The target is a DUF4406 domain-containing protein from Campylobacter, possibly just one domain of it.

Target sequence: MRIYIASPYEAMLKKGFSLDEVINEAKKGIKKAKNRFSGDDYIFFSPVIEFGKEHKDMPRDEVMNLCFKELSMCNIIYIPNLIQSKNSDGIKAEMEYAKNNSIKIISEI

Starting nanobody, numbered sequentially rather than by an antibody scheme: QVQLQESGGGLVQAGGSLRLSCAASGNTSGINYMGWYRQAPGKEREFVAGIWGGITNYADSVKGRFTISRDNAKNTVYLQMNSLKPEDTAVYYCAAFKYRERKFYWGQGTQVTVSS

A model of the two together, with the target as the first chain:
């Protein structure tokens, strides 16, 4: 079962957080996901960990397209309560997509 | 605010081909995603193929047989369906998504019937 771990990116950067702080917040999200979804049957995907540093210079719409393609392959979107998660337009868009694509939403926000 | 019009459905023999088209009209700026879904009688609607910019994704049941493509200038998405099987019989729906506005749009559907 594949789990997409939603994590703020632009919402934190706009508040003055560094890319390293965004990445550290995503690592907290992964830890929360592993505590919430225990066992060997889960594959976790963090878009910020996978794309955030190596794609920092890519146009934002292109990165979001990659994120949504990955979300499309997941069974669950998990939304931990992280810094700026409640204010993230990206997370809200991911939730709307999940609603229309039968992806289970498990949200702490 | 966005209207989706499917076309190209119909009756075809197993092993045959069809090409579906879906034209988006209205306020089409900001459409990031277009995709195809299908619903057979008594079943839930299922994902068939989608395209994000130039990035494509396919359901396992159609990989190698179906090809999605998009003409951004016309805001039109196509589904080329080859090697059709009776199991592909369904109403095919077009969808569009604007991620910045969080708006998901559905077409009215077009019937595809594959006879043996």
């Amino acid at each position: 079962m594949r789990i997409y771990i939603a994590s703020p990116y632009e919402a934190m950067l706009k508040k003055g957080f560094s890319l390293d702080e965004v990445i550290n917040e995503a690592k907290k999200g992964i830890k929360k996901a592993k505590n919430r979804f225990s066992g060997d049957d889960y594959i976790f995907f963090s878009p910020v960990i996978e794309f955030g540093k190596e794609h920092k210079d890519m146009p934002r719409d292109e990165v979001m397209n990659l994120c949504f393609k990955e979300l499309s392959m997941c069974n669950i979107i998990y939304i931990p309560n992280l810094i700026q998660s409640k204010n993230s337009d990206g997370i809200k868009a991911e939730m709307e997509y999940a609603k229309n694509n039968s992806i289970k939403i498990i949200s702490e926000i | 605010q966005v209207q989706l019009q499917e076309s190209g459905g119909g009756l075809v023999q197993a092993g045959g081909s069809l090409r579906l088209s879906c034209a988006a009209s209205g306020n089409t700026s900001g459409i990031n995603y277009m995709g195809w879904y299908r619903q057979a009688p008594g079943k839930e609607r299922e994902f068939v193929a989608g395209i994000w910019g130039g990035i494509t994704n396919y359901a396992d049941s159609v990989k190698g047989r179906f090809t999605i493509s998009r003409d951004n200038a016309k805001n039109t998405v196509y589904l080329q369906m080859n090697s059709l099987k009776p199991e592909d019989t369904a109403v095919y729906y077009c969808a569009a998504f604007k991620y910045r506005e969080r708006k998901f749009y559905w077409g009215q559907g077009t019937q595809v019937t594959v006879s043996s």

All structures and binding effects here are model predictions, and experiments might show something different.

Suppose Trp52Phe and Phe104Thr are introduced into the starting binder. What happens to its binding?

Result: It is predicted to weaken greatly. In the starting design, CDR2's Trp52 lies against the target's Asn65, Phe68, Lys69 and Tyr97, while CDR3's Phe104 rests on the target's Tyr97 and Asn100. The variant has no reliable placement on the target. Both changes shrink a packing side chain, but this trial cannot apportion the loss.

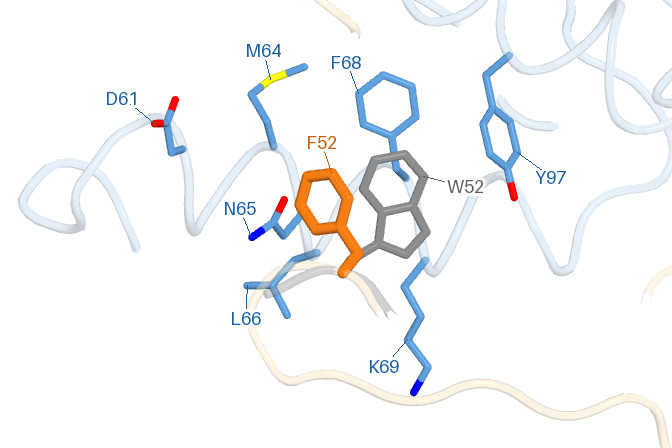
Trp52Phe is overlaid on the earlier pose near target Asn65, Phe68, Lys69 and Tyr97, with the old side chain gray, the new one orange and target residues blue. Each close-up shows one of several predicted models, with close polar atoms joined by dashes; the text counts only contacts that most of the models share.

Does Phe104Tyr alone make the starting binder stickier to the target?

Result: No, far less sticky, by prediction. The change only adds a hydroxyl to the ring that meets the target's Tyr97 and Asn100, yet no convincing complex emerges. The site may lack room or a hydrogen-bond partner for that group.

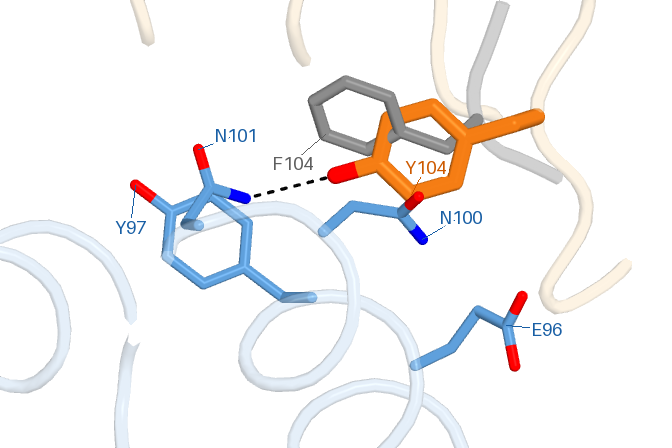
Phe104Tyr is shown with target Glu96, Tyr97, Asn100 and Asn101.

What is your verdict on Tyr33Phe: a help, a hindrance, or neither for binding?

Result: A predicted help, and this becomes the running best. The CDR1 ring packs against the target's Tyr97 with or without its hydroxyl. Elsewhere, the binder's Trp52 gains contact with target Ser72, and its framework Trp106 settles against target Asn100. Shedding a polar group with no evident partner on the target may allow a closer fit.

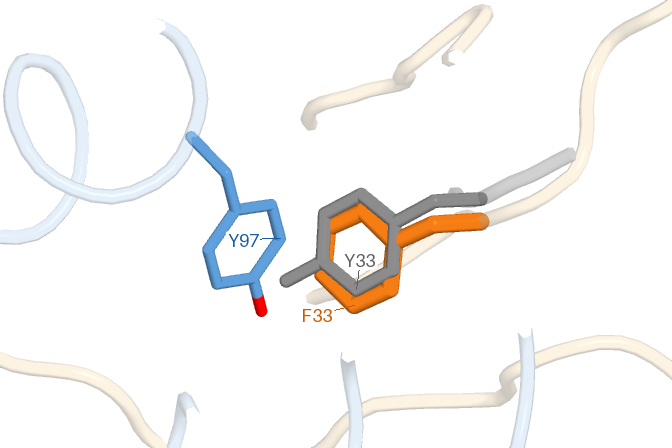
Tyr33Phe is shown beside target Tyr97.

Suppose Arg102Tyr and Lys103Gln are added to the running best. How does binding respond?

Result: It is expected to improve, and both changes are carried forward. In CDR3, Arg102 packs on the target's Lys92, Ala93 and Glu96, with its positive charge close to that of Lys92. Tyrosine keeps the packing and hydrogen-bonds to target Asp89. The binder's Lys103 has no lasting contact, whereas glutamine grazes Glu96, and its Phe33 eases away from target Tyr97. Reduced charge repulsion may contribute, but neither change is tested alone here.

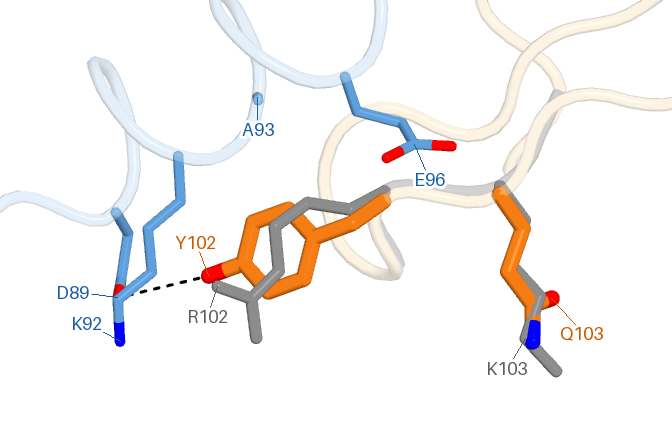
Arg102Tyr and Lys103Gln are shown with target Asp89, Lys92, Ala93 and Glu96.

Do Phe97Thr and Tyr99Ile make the running best stickier?

Result: No, the prediction is much less sticky. These CDR3 rings cover a broad patch: Phe97 meets the target's Phe68, Glu96 and Tyr97, while Tyr99 meets its Met64, Phe68 and Ala93 and both touches and hydrogen-bonds to Asp61. The variant binds in a different modelled orientation, with threonine brushing target Lys69 and isoleucine against target Ser72 and Ile103. The smaller, branched pair probably cannot fill the original site.

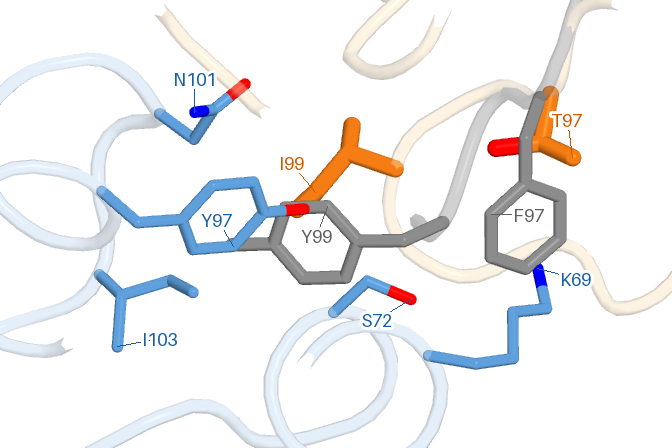
Phe97Thr and Tyr99Ile are shown with the old binder overlaid on the new pose, near target Lys69, Ser72, Tyr97 and Ile103.

Are Trp52Asn and Arg100Asn together a help, a hindrance, or neither?

Result: A major hindrance in the model. The binder gives up both the broad ring spanning target Asn65, Phe68, Lys69, Ser72 and Tyr97 and the salt bridge from its CDR3 Arg100 to target Asp61. No dependable pose remains. Small, neutral asparagine is an unlikely substitute in either role, though the two effects are not separated.

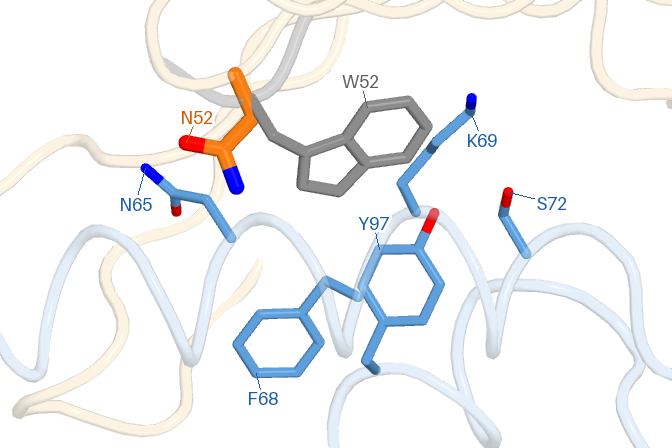
Trp52Asn is overlaid on the earlier pose among target Asn65, Phe68, Lys69, Ser72 and Tyr97.

Suppose the running best receives Phe97Met and Arg100Thr. What becomes of its binding?

Result: Little change is predicted, and the pair is not kept. Methionine retains the ring's contacts with target Glu96 and Tyr97 and exchanges Phe68 for Ala93. Threonine forfeits the salt bridge to target Asp61. Meanwhile, the binder's Tyr99 moves its hydrogen bond from Asp61 to target Asn65, its Asn32 loses a bond to Asn65, and its Phe33 regains target Tyr97. The salt bridge thus seems dispensable in this setting, which casts suspicion on Trp52Asn in the previous trial.

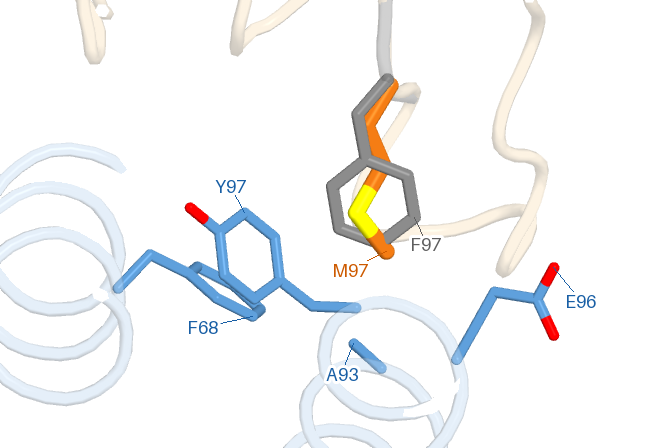
Phe97Met is shown with target Phe68, Ala93, Glu96 and Tyr97.

Is the running best stickier with Ile55Trp and Phe97Arg?

Result: No, it is computed to be far less sticky. CDR2's Ile55 normally lies along the target's Asn65, Leu66 and Lys69, and the binder's Phe97 sits against target Phe68, Glu96 and Tyr97. The variant cannot be placed with confidence. Tryptophan may crowd the first site, or arginine may bury a charge among the rings of the second.

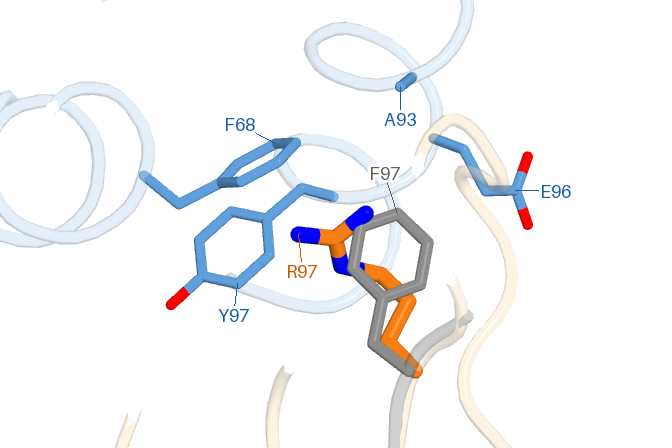
Phe97Arg is overlaid on the earlier pose near target Phe68, Ala93, Glu96 and Tyr97.

How would you judge Tyr99Phe: help, hindrance, or neither?

Result: Neither, really, according to the prediction, so tyrosine stays. Phenylalanine loses the hydrogen bond to target Asp61 and the contact with Ala93, but keeps Met64 and Phe68 and adds Asn65. The binder's Asn32 also loses its bond to Asn65. The ring appears to matter more here than its hydroxyl.

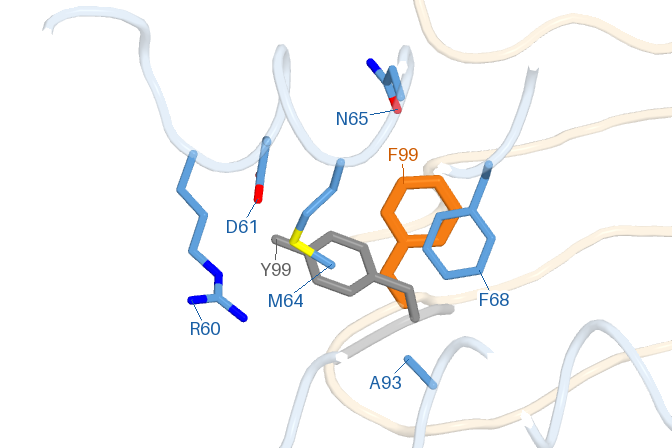
Tyr99Phe is shown with target Asp61, Met64, Asn65, Phe68 and Ala93.

Suppose Trp52Phe and Ile55Leu go into the running best. What happens to binding?

Result: The model expects it to improve, making this the new running best. Both CDR2 residues keep their target partners: Asn65, Phe68, Lys69, Ser72 and Tyr97 for position 52, and Asn65, Leu66 and Lys69 for position 55. The binder's Tyr99 shifts its packing and hydrogen bond from target Asp61 to Asn65, while its Asn32 releases Asn65. A subtler match of shapes may explain the pair's gain. Since Phe52 is accommodated here, Phe104Thr looks the likelier cause of the first trial's loss.

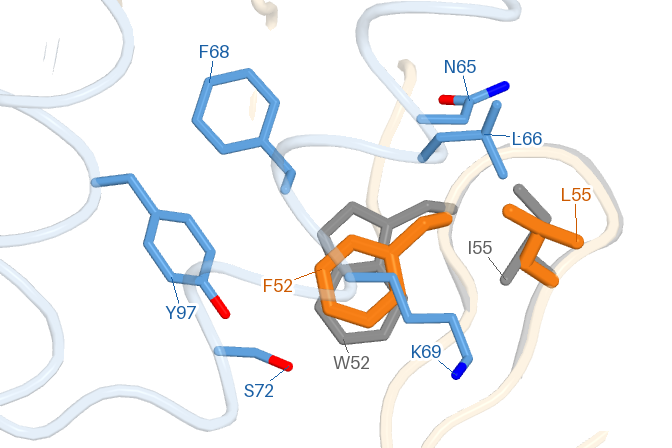
Trp52Phe and Ile55Leu are shown with target Asn65, Leu66, Phe68, Lys69, Ser72 and Tyr97.

Does Gly53Val make this binder stickier?

Result: No, much less sticky in the prediction. Either residue at this CDR2 position only skims the target's Asn65, but the surroundings change. The binder's Phe52 and Asn57 lose their packing and hydrogen bond, respectively, with target Ser72. Its Tyr99 returns to target Asp61, and its Asn32 bonds to Asn65 again. Glycine may permit a loop shape that valine resists.

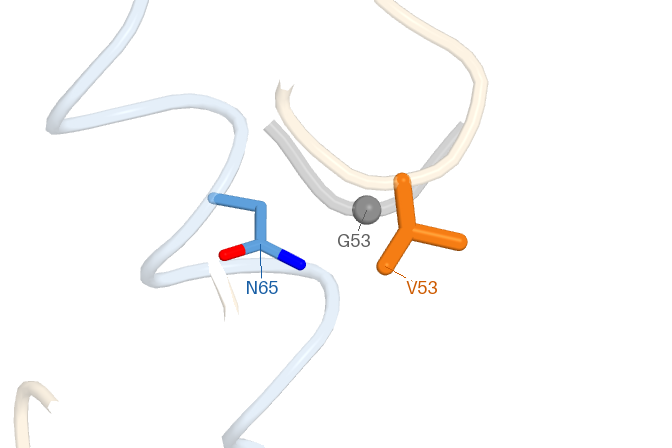
Gly53Val is shown beside target Asn65.

What is your call on Phe97Tyr with Phe104Gly: help, hindrance, or neither?

Result: A large predicted hindrance. One change adds a hydroxyl to the ring lying against target Phe68, Ala93, Glu96 and Tyr97. The other removes the ring that covers target Tyr97 and Asn100. No trustworthy pose is found. Given the earlier sensitivity of binder position 104, glycine could be enough to explain this, leaving the tyrosine's effect unknown.

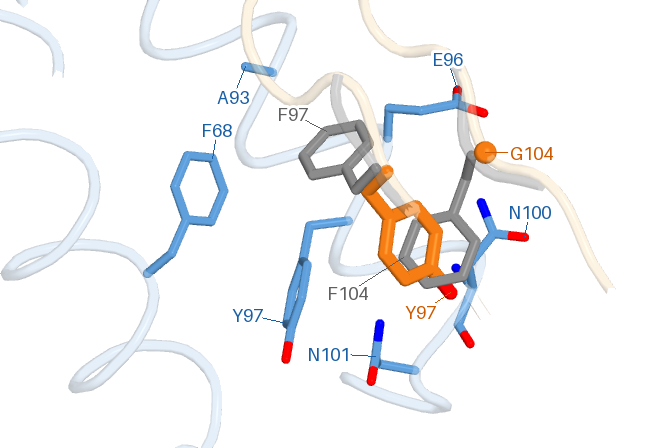
Phe97Tyr and Phe104Gly are overlaid on the earlier pose near target Phe68, Glu96, Tyr97 and Asn100.

Suppose Phe33Tyr and Gly53Trp are made together. How does binding fare?

Result: It is predicted to weaken. Tyrosine restores fuller packing on the target's Tyr97, but tryptophan, for all its bulk, only grazes target Asn65. The binder's Phe52 loses target Ser72 and its Phe97 loses target Ala93. Its Tyr99 switches back to target Asp61, while its Asn32 and Thr56 backbone gain bonds to target Asn65 and Lys69. The shift resembles that with valine, but the loss is milder, so bulk at position 53 cannot be the whole explanation.

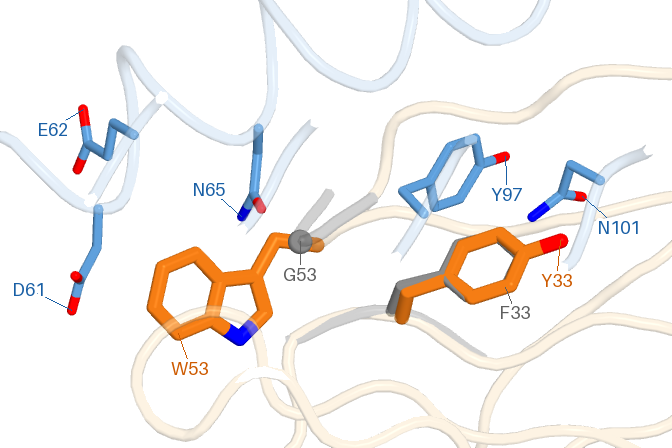
Phe33Tyr and Gly53Trp are shown with target Asp61, Asn65, Tyr97 and Asn101.

Do Phe52Tyr and Leu55Ile leave the binder stickier?

Result: No, about equally sticky as modelled, and the running best stands. Tyrosine keeps most of the ring's packing and adds hydrogen bonds to the target's Ser72 and Tyr97, plus one involving backbone with Asn65. Isoleucine meets target Asn65, Leu66 and Lys69, just as leucine does. The new bonds may merely repay the cost of stripping away water, or the two changes may offset each other.

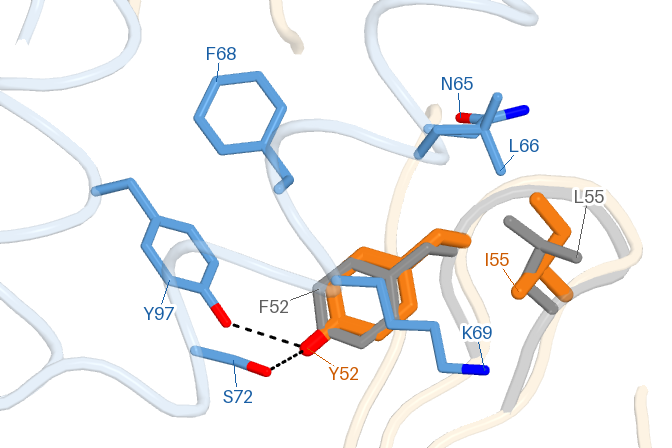
Phe52Tyr and Leu55Ile are shown with target Asn65, Leu66, Lys69, Ser72 and Tyr97.

Would you call Phe52Lys with Phe104Leu a help, a hindrance, or neither?

Result: A severe hindrance, by prediction. Both binder rings normally touch the target's Tyr97, and without them the model finds no settled complex. Lysine would bring a positive charge near target Lys69, while leucine is hydrophobic but offers no flat face to target Tyr97 and Asn100. Either could be responsible.

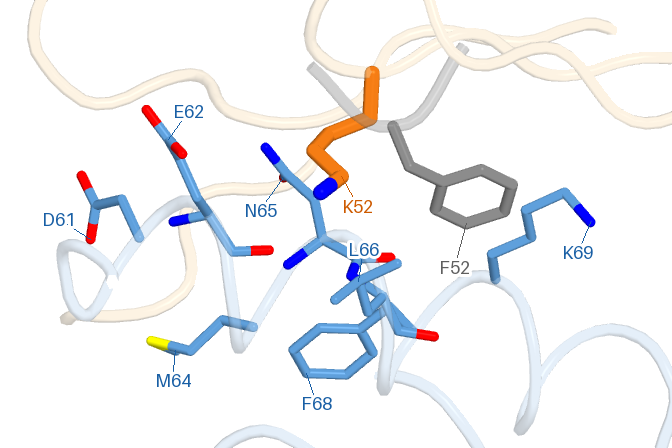
Phe52Lys is overlaid on the earlier pose near target Asn65, Leu66, Phe68 and Lys69.

Suppose Phe33Gln and Gly53Leu enter the running best. What is the effect on binding?

Result: It is expected to fall sharply, with no credible pose. The binder's Phe33 and Gly53 make only glancing contact with target Tyr97 and Asn65, respectively, so lost contacts hardly explain this. These residues may instead support the shape of the binding loops.

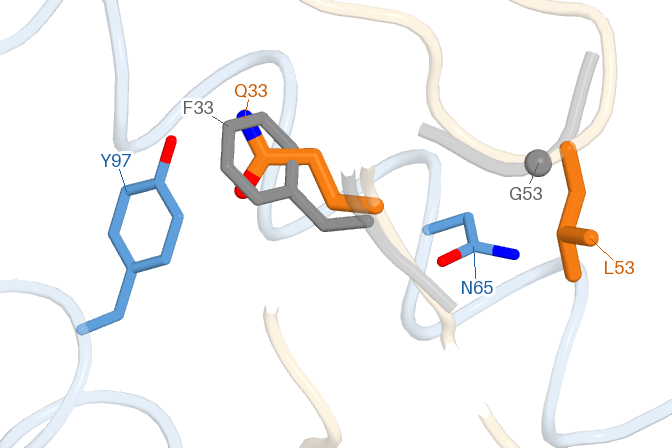
Phe33Gln and Gly53Leu are shown with target Asn65 and Tyr97.

Do Gly53Asn and Tyr102Trp make the binder any stickier?

Result: No, far less sticky in the model, which cannot position the variant reliably. The binder's Tyr102 hydrogen-bonds to target Asp89 and packs on Asp89, Lys92, Ala93 and Glu96, and the larger tryptophan may fit there poorly. However, the glycine beside target Asn65 is also replaced, which could account for the loss by itself.

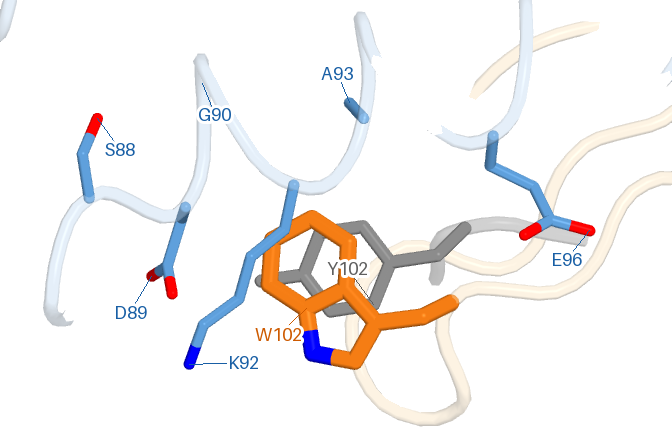
Tyr102Trp is shown with target Asp89, Lys92, Ala93 and Glu96.

What is your verdict on Tyr102Arg: help, hindrance, or neither?

Result: Neither, as predicted binding is about the same, and tyrosine is retained. Arginine packs on the target's Lys92, Ala93 and Glu96 and replaces the hydrogen bond to Asp89 with a salt bridge. Either residue seems able to serve here, so the earlier gain from Arg102Tyr with Lys103Gln cannot simply be credited to tyrosine. Gln103 may have contributed, or the later CDR2 changes may suit arginine better.

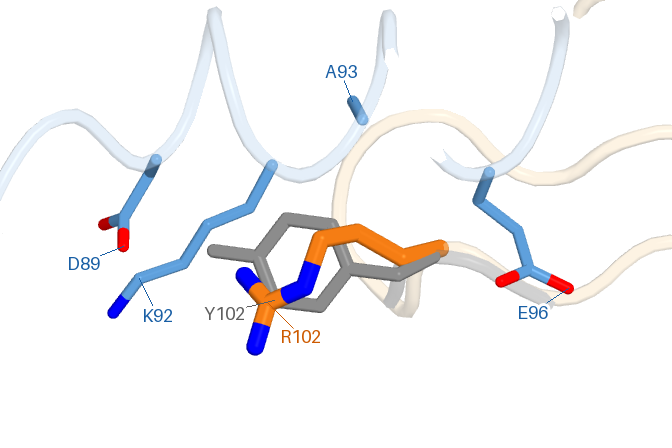
Tyr102Arg is shown with target Asp89, Lys92, Ala93 and Glu96.

The best design overall carries Tyr33Phe, Trp52Phe, Ile55Leu, Arg102Tyr and Lys103Gln. It is predicted to bind far better than the start, with a confidently modelled interface.

Final sequence: QVQLQESGGGLVQAGGSLRLSCAASGNTSGINFMGWYRQAPGKEREFVAGIFGGLTNYADSVKGRFTISRDNAKNTVYLQMNSLKPEDTAVYYCAAFKYREYQFYWGQGTQVTVSS

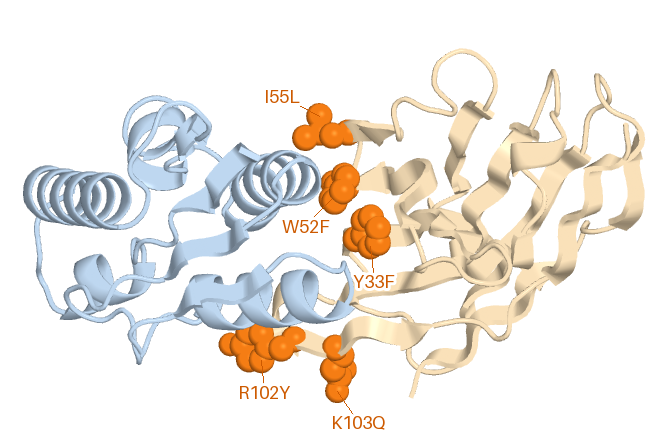
The final complex is shown with the target pale blue, the binder pale orange and the side chains that differ from the start as orange spheres.

The predictions favor a binder that lays hydrophobic, mostly aromatic side chains across the target's helical surface around Phe68 and Tyr97. Binder position 52 suits a ring, with phenylalanine alongside Leu55 doing about as well as tyrosine alongside Ile55. Position 97 suits phenylalanine or perhaps methionine, 99 takes either tyrosine or phenylalanine, and 104 favors phenylalanine, where even an added hydroxyl is costly. Off the main patch, phenylalanine is preferred at 33 and glycine at 53.

Polar contacts complete the modelled interface. The binder's Tyr37, Asn57 and Trp106 hydrogen-bond to the target's Asn101, Ser72 and Asn100, respectively, though none is varied. With Gln103 present, binder position 102 can reach target Asp89 through tyrosine or arginine, while the salt bridge from binder Arg100 to target Asp61 appears negotiable. The predictions argue against replacing Gly53 or Phe104 and, with less certainty because those changes come in pairs, against exchanging the central rings for small or charged residues or putting tryptophan at 55.